# Shaping a minibinder against a Gordonia MaoC family dehydratase

The starting design is an 81-residue minibinder built from strands and loops, lying across the helices of a MaoC family dehydratase from Gordonia. Every structure and binding effect here is a computational prediction, with no experimental measurement behind it.

Target sequence: MSEQTDVVWTAEEIIDTERVRRYGVVAGDSNAIHTDPEAARAAGLPAPVAHGMLTAGIVLGHATRWATENGFVLAGYDTRFVAPVYVTPGDPARLQLSAKRSRPDRLDISVAVVTEEGTKAVLRPMRVQIAPLDAQ

Starting binder: MWVVTIEERDDGTLRIIVRNLDTGTELRLRLDPKQSLREIVKRDDGLIIRLDDQQVVVVFDEDGDTPTLVLVPDPDDDLDR

The two are predicted to dock like this:
């Protein structure tokens, strides 16, 4: 029984150019390098790049949903970005998220982009502290 | 339809509740107890909740049942461009 992985949820997410644009408008960060191939190229990038905080926010959304459903709240998180997520019109990024309950009060959440060669990590696995919800 | 509620708890902390009235999906977030609510800025596809020195960005995506939730700033966030 204890030999199984402690995966508590998985998710797949698509980041297309419209999703990047929408995040930029809501967050107030609409730098053209995120949506315009010519602007990205002029800045020395091979393609438009999704905001790192969009990727982290997608993970935190899923973590928060799971926490709420299971009687927890998030008490903090820690991660670092390890690879860019490139998104061009017509070529969305496909993400795979996997969360393990590594300790009673912690999730470790891996995030990888799907490529032709397999998957490539985008973040150092996000370490999320969880705490019980107070009484409602 | 997504609804966002902000509650101040007895211990002075803020709780953000994001709820889909159609599906019943709910996300609850407890914020740093030293933060006070300054402003809520509504956008077409989301909102920003501004606190003293942090903000929460909520984005609703048309195909997703899980909103994007960004806590900004992360003091040790070492984001590259």
């Amino acid at each position: 029984m204890s030999e199984q992985t402690d995966v508590v949820w998985t998710a797949e997410e698509i980041i297309d150019t419209e999703r990047v644009r929408r995040y930029g408008v809501v967050a107030g960060d609409s730098n053209a390098i995120h949506t315009d191939p010519e602007a990205a190229r002029a800045a020395g990038l091979p393609a438009p790049v999704a905001h790192g905080m969009l990727t982290a926010g997608i993970v935190l959304g899923h973590a928060t949903r799971w926490a709420t459903e299971n009687g927890f709240v998030l008490a903090g998180y820690d991660t670092r970005f390890v690879a860019p997520v490139y998104v061009t019109p017509g070529d969305p990024a496909r993400l795979q998220l996997s969360a393990k309950r590594s300790r009673p009060d912690r999730l470790d959440i891996s995030v990888a982009v799907v490529t032709e060669e397999g998957t490539k990590a985008v973040l150092r696995p996000m370490r999320v502290q969880i705490a019980p919800l107070d009484a409602q | 339809m997504w609804v966002v509620t902000i509650e101040e708890r007895d211990d002075g902390t803020l709780r953000i509740i994001v709820r889909n009235l159609d599906t019943g999906t709910e996300l609850r977030l407890r914020l740093d107890p030293k933060q006070s609510l300054r402003e809520i800025v509504k956008r077409d596809d989301g909102l920003i909740i501004r606190l003293d020195d942090q903000q929460v960005v909520v984005v609703f995506d048309e195909d997703g049942d899980t909103p994007t939730l960004v806590l900004v700033p992360d003091p040790d966030d070492d984001l590259d461009r």

The binder's third strand runs past the target's T64, R65, T68 and V73. Its middle strands cover the target's V26 and A27, while its seventh makes a backbone hydrogen bond with the target's G57. Acidic binder loops pair with the target's R19, R22 and R65.

Each step is compared with the baseline, the best design so far. Edited positions always belong to the binder.

## Around the target's R22 and V26

Step 1 changes D to Y at position 45 and L to Y at position 79, both in loops. D45 forms a salt bridge with the target's R22, and L79 has no lasting contact. The pair is expected to make little difference, so the baseline stays. Y45 lies against the target's R22 and V25 and hydrogen-bonds to R21, perhaps offsetting the lost bridge. Y79 only grazes the target's G28.

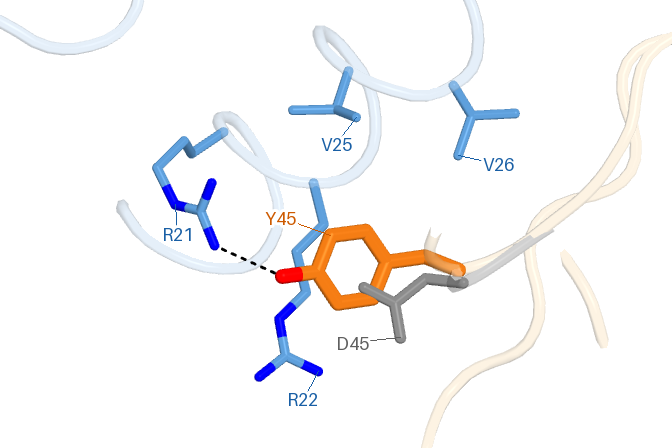
D to Y at position 45, with the old side chain gray, the new one orange and the target's R21, R22, V25 and V26 blue. Dashes in these pictures mark polar contacts in a single prediction; the discussion ignores those that don't recur across predictions.

Step 2 tries V to Y at position 59, in strand 6, and V to W at position 70, in strand 7. V59 rests on the target's R22 and V26, and V70 on its Y23 and M53. This is expected to hurt badly and is dropped. No reliable pose emerges, possibly because one or both rings are too large for sites that fit valine.

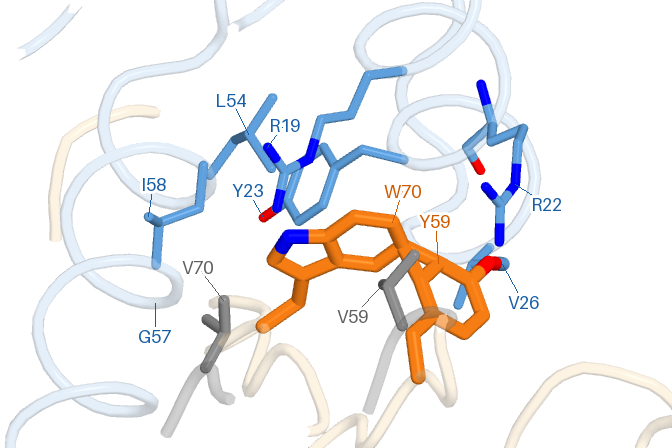
V to Y at position 59 and V to W at position 70, near the target's R22, Y23, V26 and G57.

## The target's I14, L74 and Y77

Step 3 makes two edits: L to V at position 29, in strand 3, and G to Y at loop position 64. Neither old residue touches the target consistently. Together they are expected to help, and they enter the baseline. Y64 hydrogen-bonds to the backbone of the target's I14 and leans on R19, while V29 meets the target's L74. The binder's R28 also gains a backbone hydrogen bond with L74, and its R15 reaches the target's V73 and L133. These additions seem to outweigh lost salt bridges to the target's R19 and R65, though neither edit can take sole credit.

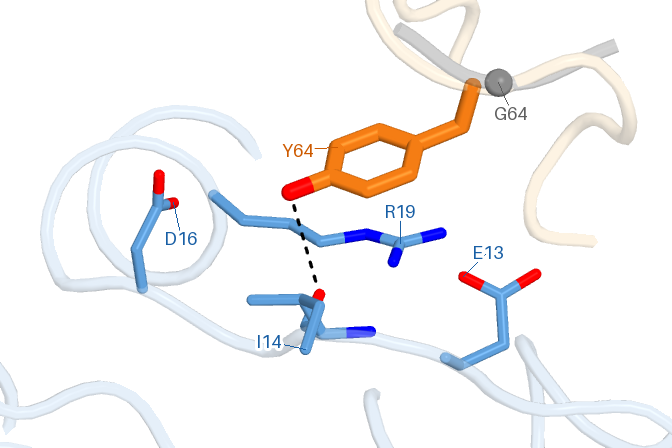
G to Y at position 64, beside the target's I14, D16 and R19.

In step 4, the edits are E to R at position 26, in strand 3, and L to F at position 71, in strand 7. E26 touches the target's T68. L71 contacts the target's L60 and Y77, bonding to Y77 through its backbone. The combination is expected to hurt and is set aside. Both replacements keep their packing partners, but binder residues 28 and 29 let go of the target's L74, which may explain the decline.

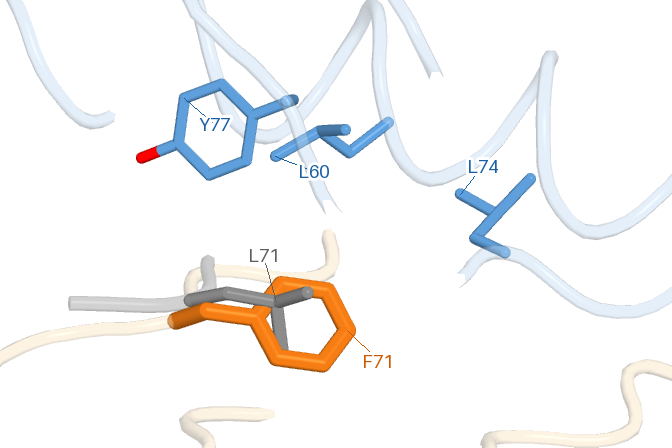
L to F at position 71, among the target's L60, L74 and Y77.

Step 5 takes L to I at position 71, the same contact with the target's L60 and Y77, and R to Q at position 81, which has no stable partner. These edits are expected to help, and both join the baseline. I71 keeps only the backbone bond to Y77, Q81 stays free, and nearby packing rearranges. The contacts do not explain the gain, though isoleucine's preference for strands could contribute.

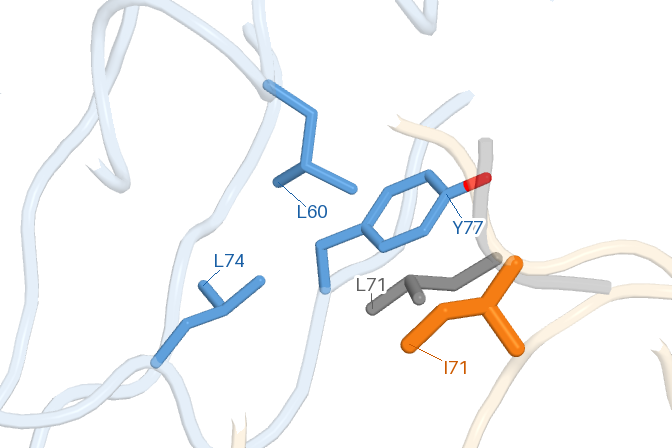
L to I at position 71, with the target's L60, L74 and Y77.

Step 6 combines R to M at position 9, in strand 1, with I to A at position 71. R9 now just brushes the target's tail at L133, D134 and Q136, and I71 bonds to the target's Y77. The changes are expected to hurt substantially and are discarded. M9 makes no regular contact. A71 holds the backbone bond, but the binder's R15 disengages and its R28 loses the bond to the target's L74. Alanine may give too little support here.

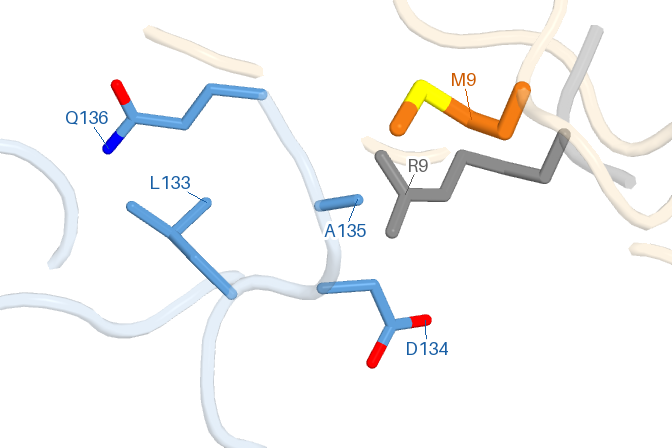
R to M at position 9, near the target's L133 to Q136.

## Strand 3 and the target's helices

Step 7 swaps V to R at position 29 and F to E at loop position 60. V29 sits on the target's L74, while F60 skims its R22. The pair is expected to hurt severely, leaving the baseline in place. The complex has no dependable pose. Replacing two hydrophobic residues with charges could disturb either the interface or the binder's fold.

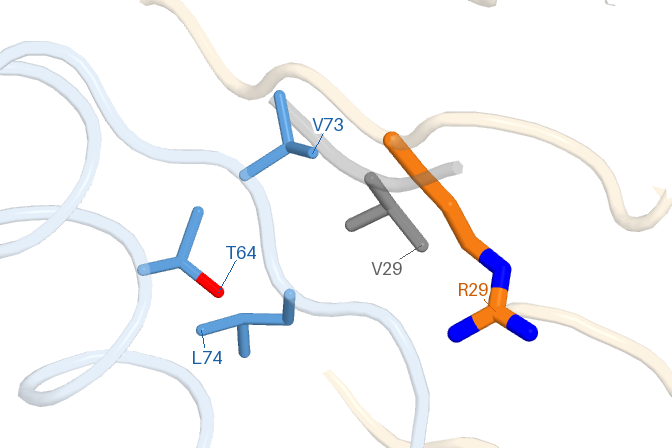
V to R at position 29, by the target's T64, V73 and L74.

Step 8 edits strand 3 twice: E to H at position 26 and R to Q at position 30. E26 contacts the target's T68, and R30 lies on its V73 with a backbone bond to L74. Predicted binding is essentially unchanged, and the baseline stands. All these contacts survive, suggesting that neither charge is essential.

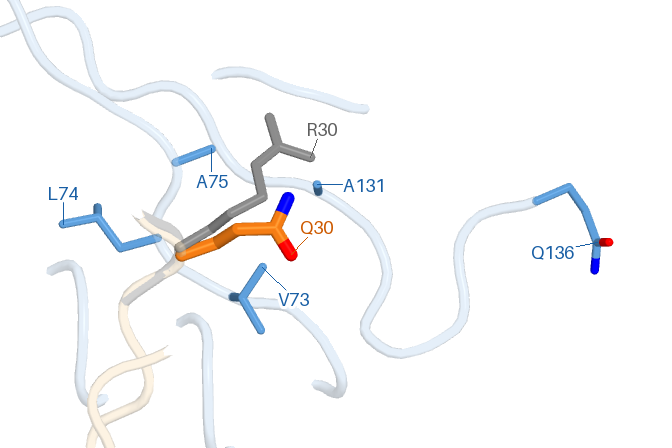
R to Q at position 30, next to the target's V73, L74 and A75.

Step 9 brings T to E at position 25, in strand 3, and R to K at position 43, in strand 4. T25 rests against the target's R65, and R43 against its V26. This is expected to hurt a great deal and is not kept. K43 still touches V26. E25 gains a salt bridge to R65 but also approaches the target's E69, where repulsion may cost more than the bridge returns.

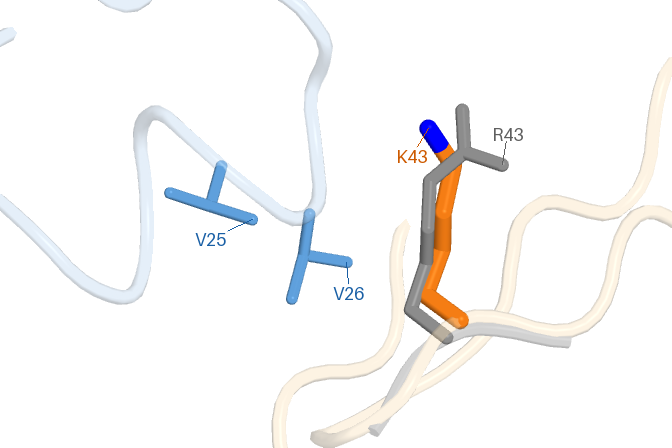
R to K at position 43, over the target's V25 and V26.

Step 10 tests T to N at position 25, the contact with the target's R65, and D to F at position 61, a loop residue paired with the target's R22. Again the edits are expected to hurt heavily and are rejected. With no trustworthy pose, the cause is uncertain, but they remove both a strand-favoring threonine and a salt bridge.

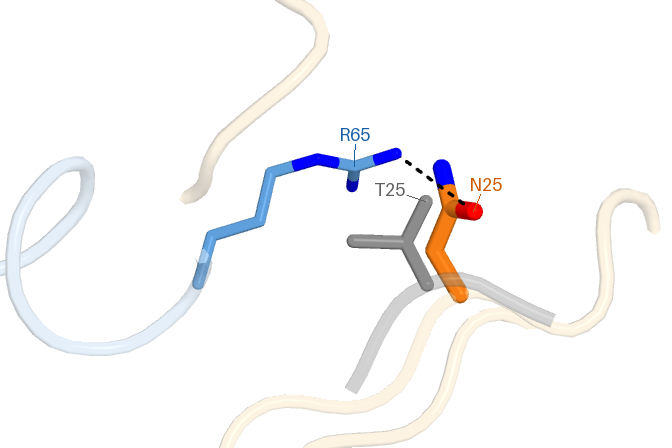
T to N at position 25, beside the target's R65.

## The target's tail and the sheet's flanks

Step 11 changes R to I at position 15, in strand 2, and R to I at position 28, in strand 3. R15 reaches the target's V73 and L133. R28 lies on the target's T68 and L133, with backbone bonds to T68 and L74. Little change in binding is expected, so neither edit carries forward. I15 loses contact, while I28 preserves the backbone bonds and adds V73, plausibly compensating.

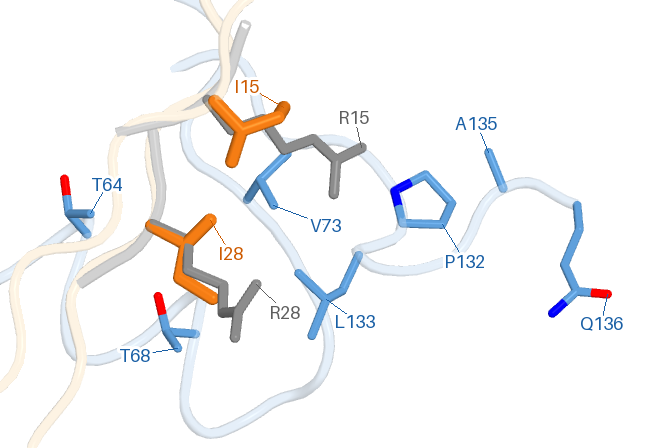
R to I at positions 15 and 28, near the target's T68, V73 and L133.

Step 12 pairs R to M at position 9, that faint contact with the target's tail, and L to V at position 27. From strand 3, L27 spans the target's G61, T64 and R65. The pair is expected to hurt sharply and is dropped. M9 is out of contact and V27 no longer reaches G61. Valine may be too short to fill the space that glycine leaves on the helix.

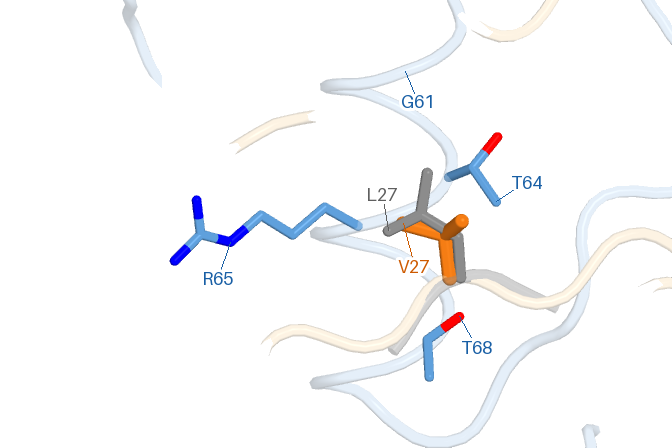
L to V at position 27, facing the target's G61, T64 and R65.

Step 13 uses R to L at position 9, by the target's tail, and R to K at position 43, on the target's V26. The predicted effect is about neutral, and the baseline holds. L9 makes no lasting contact, while K43 hydrogen-bonds to the backbone of the target's V25 and V26. Both arginines appear replaceable, which shifts suspicion to positions 71, 25 and 27 in steps 6, 9 and 12.

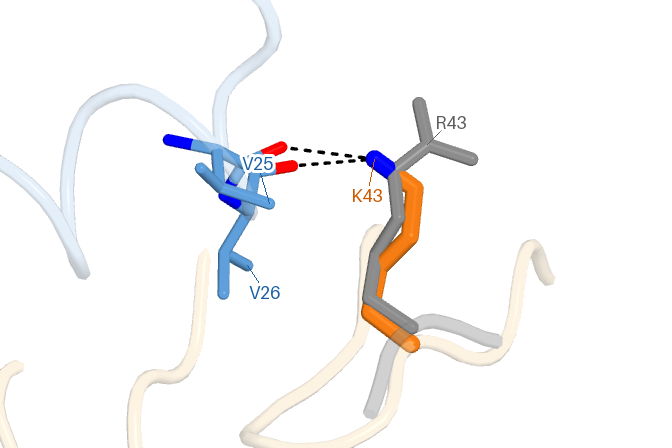
R to K at position 43, alongside the target's V25 and V26.

Step 14 makes V to R at position 29, on the target's L74, and I to V at position 71, bonded to the target's Y77. These are expected to hurt greatly and are left behind. Both direct contacts persist, yet the binder's R28 loses its backbone bond to L74 and its R15 pulls away. A charge beside that hydrophobic residue, or less bulk at 71, may unsettle the strand pairing.

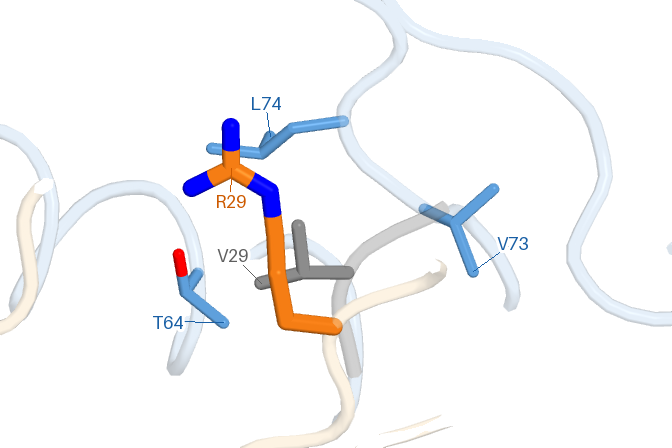
V to R at position 29, against the target's V73 and L74.

## Strands 6 and 7 and their neighbors

Step 15 lengthens two side chains: V to L at position 59 and D to E at position 61. V59 covers the target's R22, Y23 and V26, and D61 pairs with R22. The change is expected to hurt, so it is not adopted. E61 bridges to both the target's R19 and R22, but L59 leaves R22, and the binder's I48 and V57 lose the target's A27. The extra length may lift the sheet.

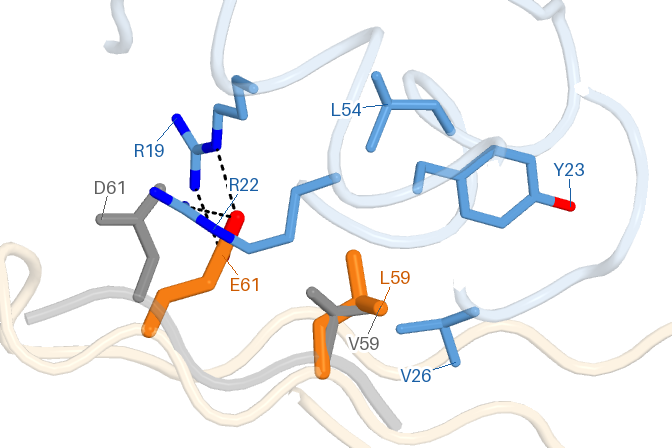
V to L at position 59 and D to E at position 61, near the target's R19, R22, Y23 and V26.

Step 16 applies T to V at position 13, in strand 2, and L to E at position 69, in strand 7. T13 has no regular partner, while L69 shares a backbone bond with the target's G57. The edits are expected to hurt markedly and are discarded. No convincing pose is found, perhaps because glutamate would bury a charge against a largely nonpolar stretch.

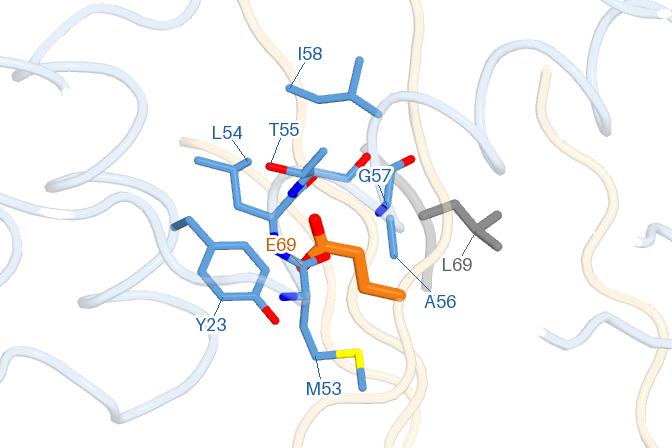
L to E at position 69, laid onto the earlier design's pose near the target's M53, A56, G57 and I58.

Step 17 tries E to A at position 26, on the target's T68, and V to I at position 70, now on the target's A56, G57 and Y77. Binding is expected to stay much the same, and the baseline remains. A26 hardly reaches the target, while I70 adds the target's M53 and L60. There seems to be room for one more carbon at 70, without a clear benefit from the pair.

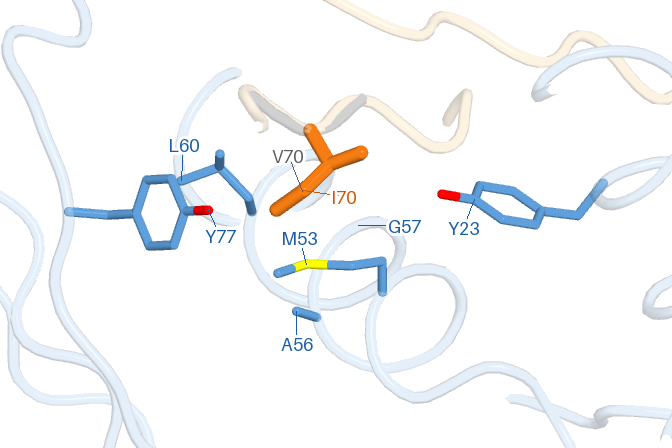
V to I at position 70, among the target's M53, A56, G57, L60 and Y77.

Step 18 changes L to F at position 27, on the target's G61, T64 and R65, and L to M at position 69, bonded to the target's G57. This is expected to hurt considerably and is not retained. M69 keeps the bond and touches T64, but F27 loses G61, and the binder's T25 and E26 come off the helix. Like valine, phenylalanine may fit this spot less well than leucine.

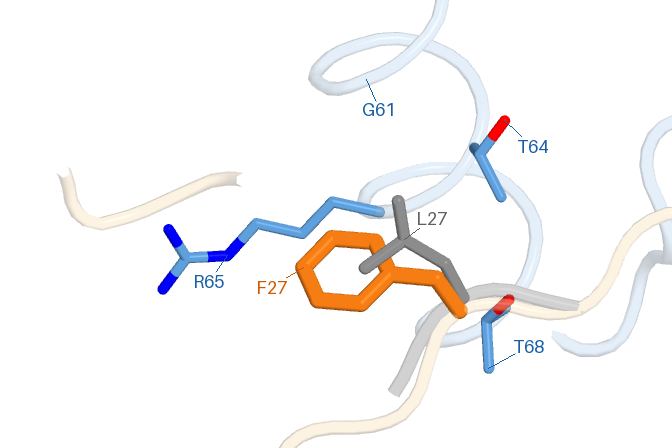
L to F at position 27, against the target's G61, T64, R65 and T68.

## What this target wants

The best design comes from step 5 and is predicted to bind better than the start, with a confidently modelled interface. It carries L to V at position 29, G to Y at position 64, L to I at position 71 and R to Q at position 81.

Final binder: MWVVTIEERDDGTLRIIVRNLDTGTELRVRLDPKQSLREIVKRDDGLIIRLDDQQVVVVFDEDYDTPTLVIVPDPDDDLDQ

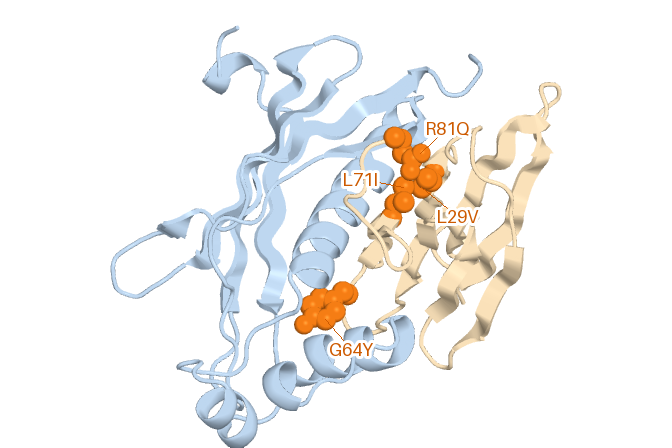
The final complex, with the target pale blue, the binder pale orange and the side chains that differ from the start as orange spheres.

The predictions favor backbone hydrogen bonds from binder positions 28 and 30 to the target's L74, from 69 to its G57 and from 71 to its Y77. Around these they favor closely fitted aliphatic residues: leucine at 27 and 69, valine at 29 and 59, valine or isoleucine at 70, and isoleucine at 71. At the rim they favor threonine at 25, aspartate at 61 facing the target's R22, and tyrosine at 64 reaching its I14. Positions 26, 30, 43 and 45 look more forgiving.

Because edits came in pairs, each preference is an inference. Still, the predictions argue against aromatic rings at 27, 59, 70 and 71, smaller side chains at 27 and 71, and charges at 25, 29 and 69. They give little support to adding a salt bridge if it costs packing or brings like charges together.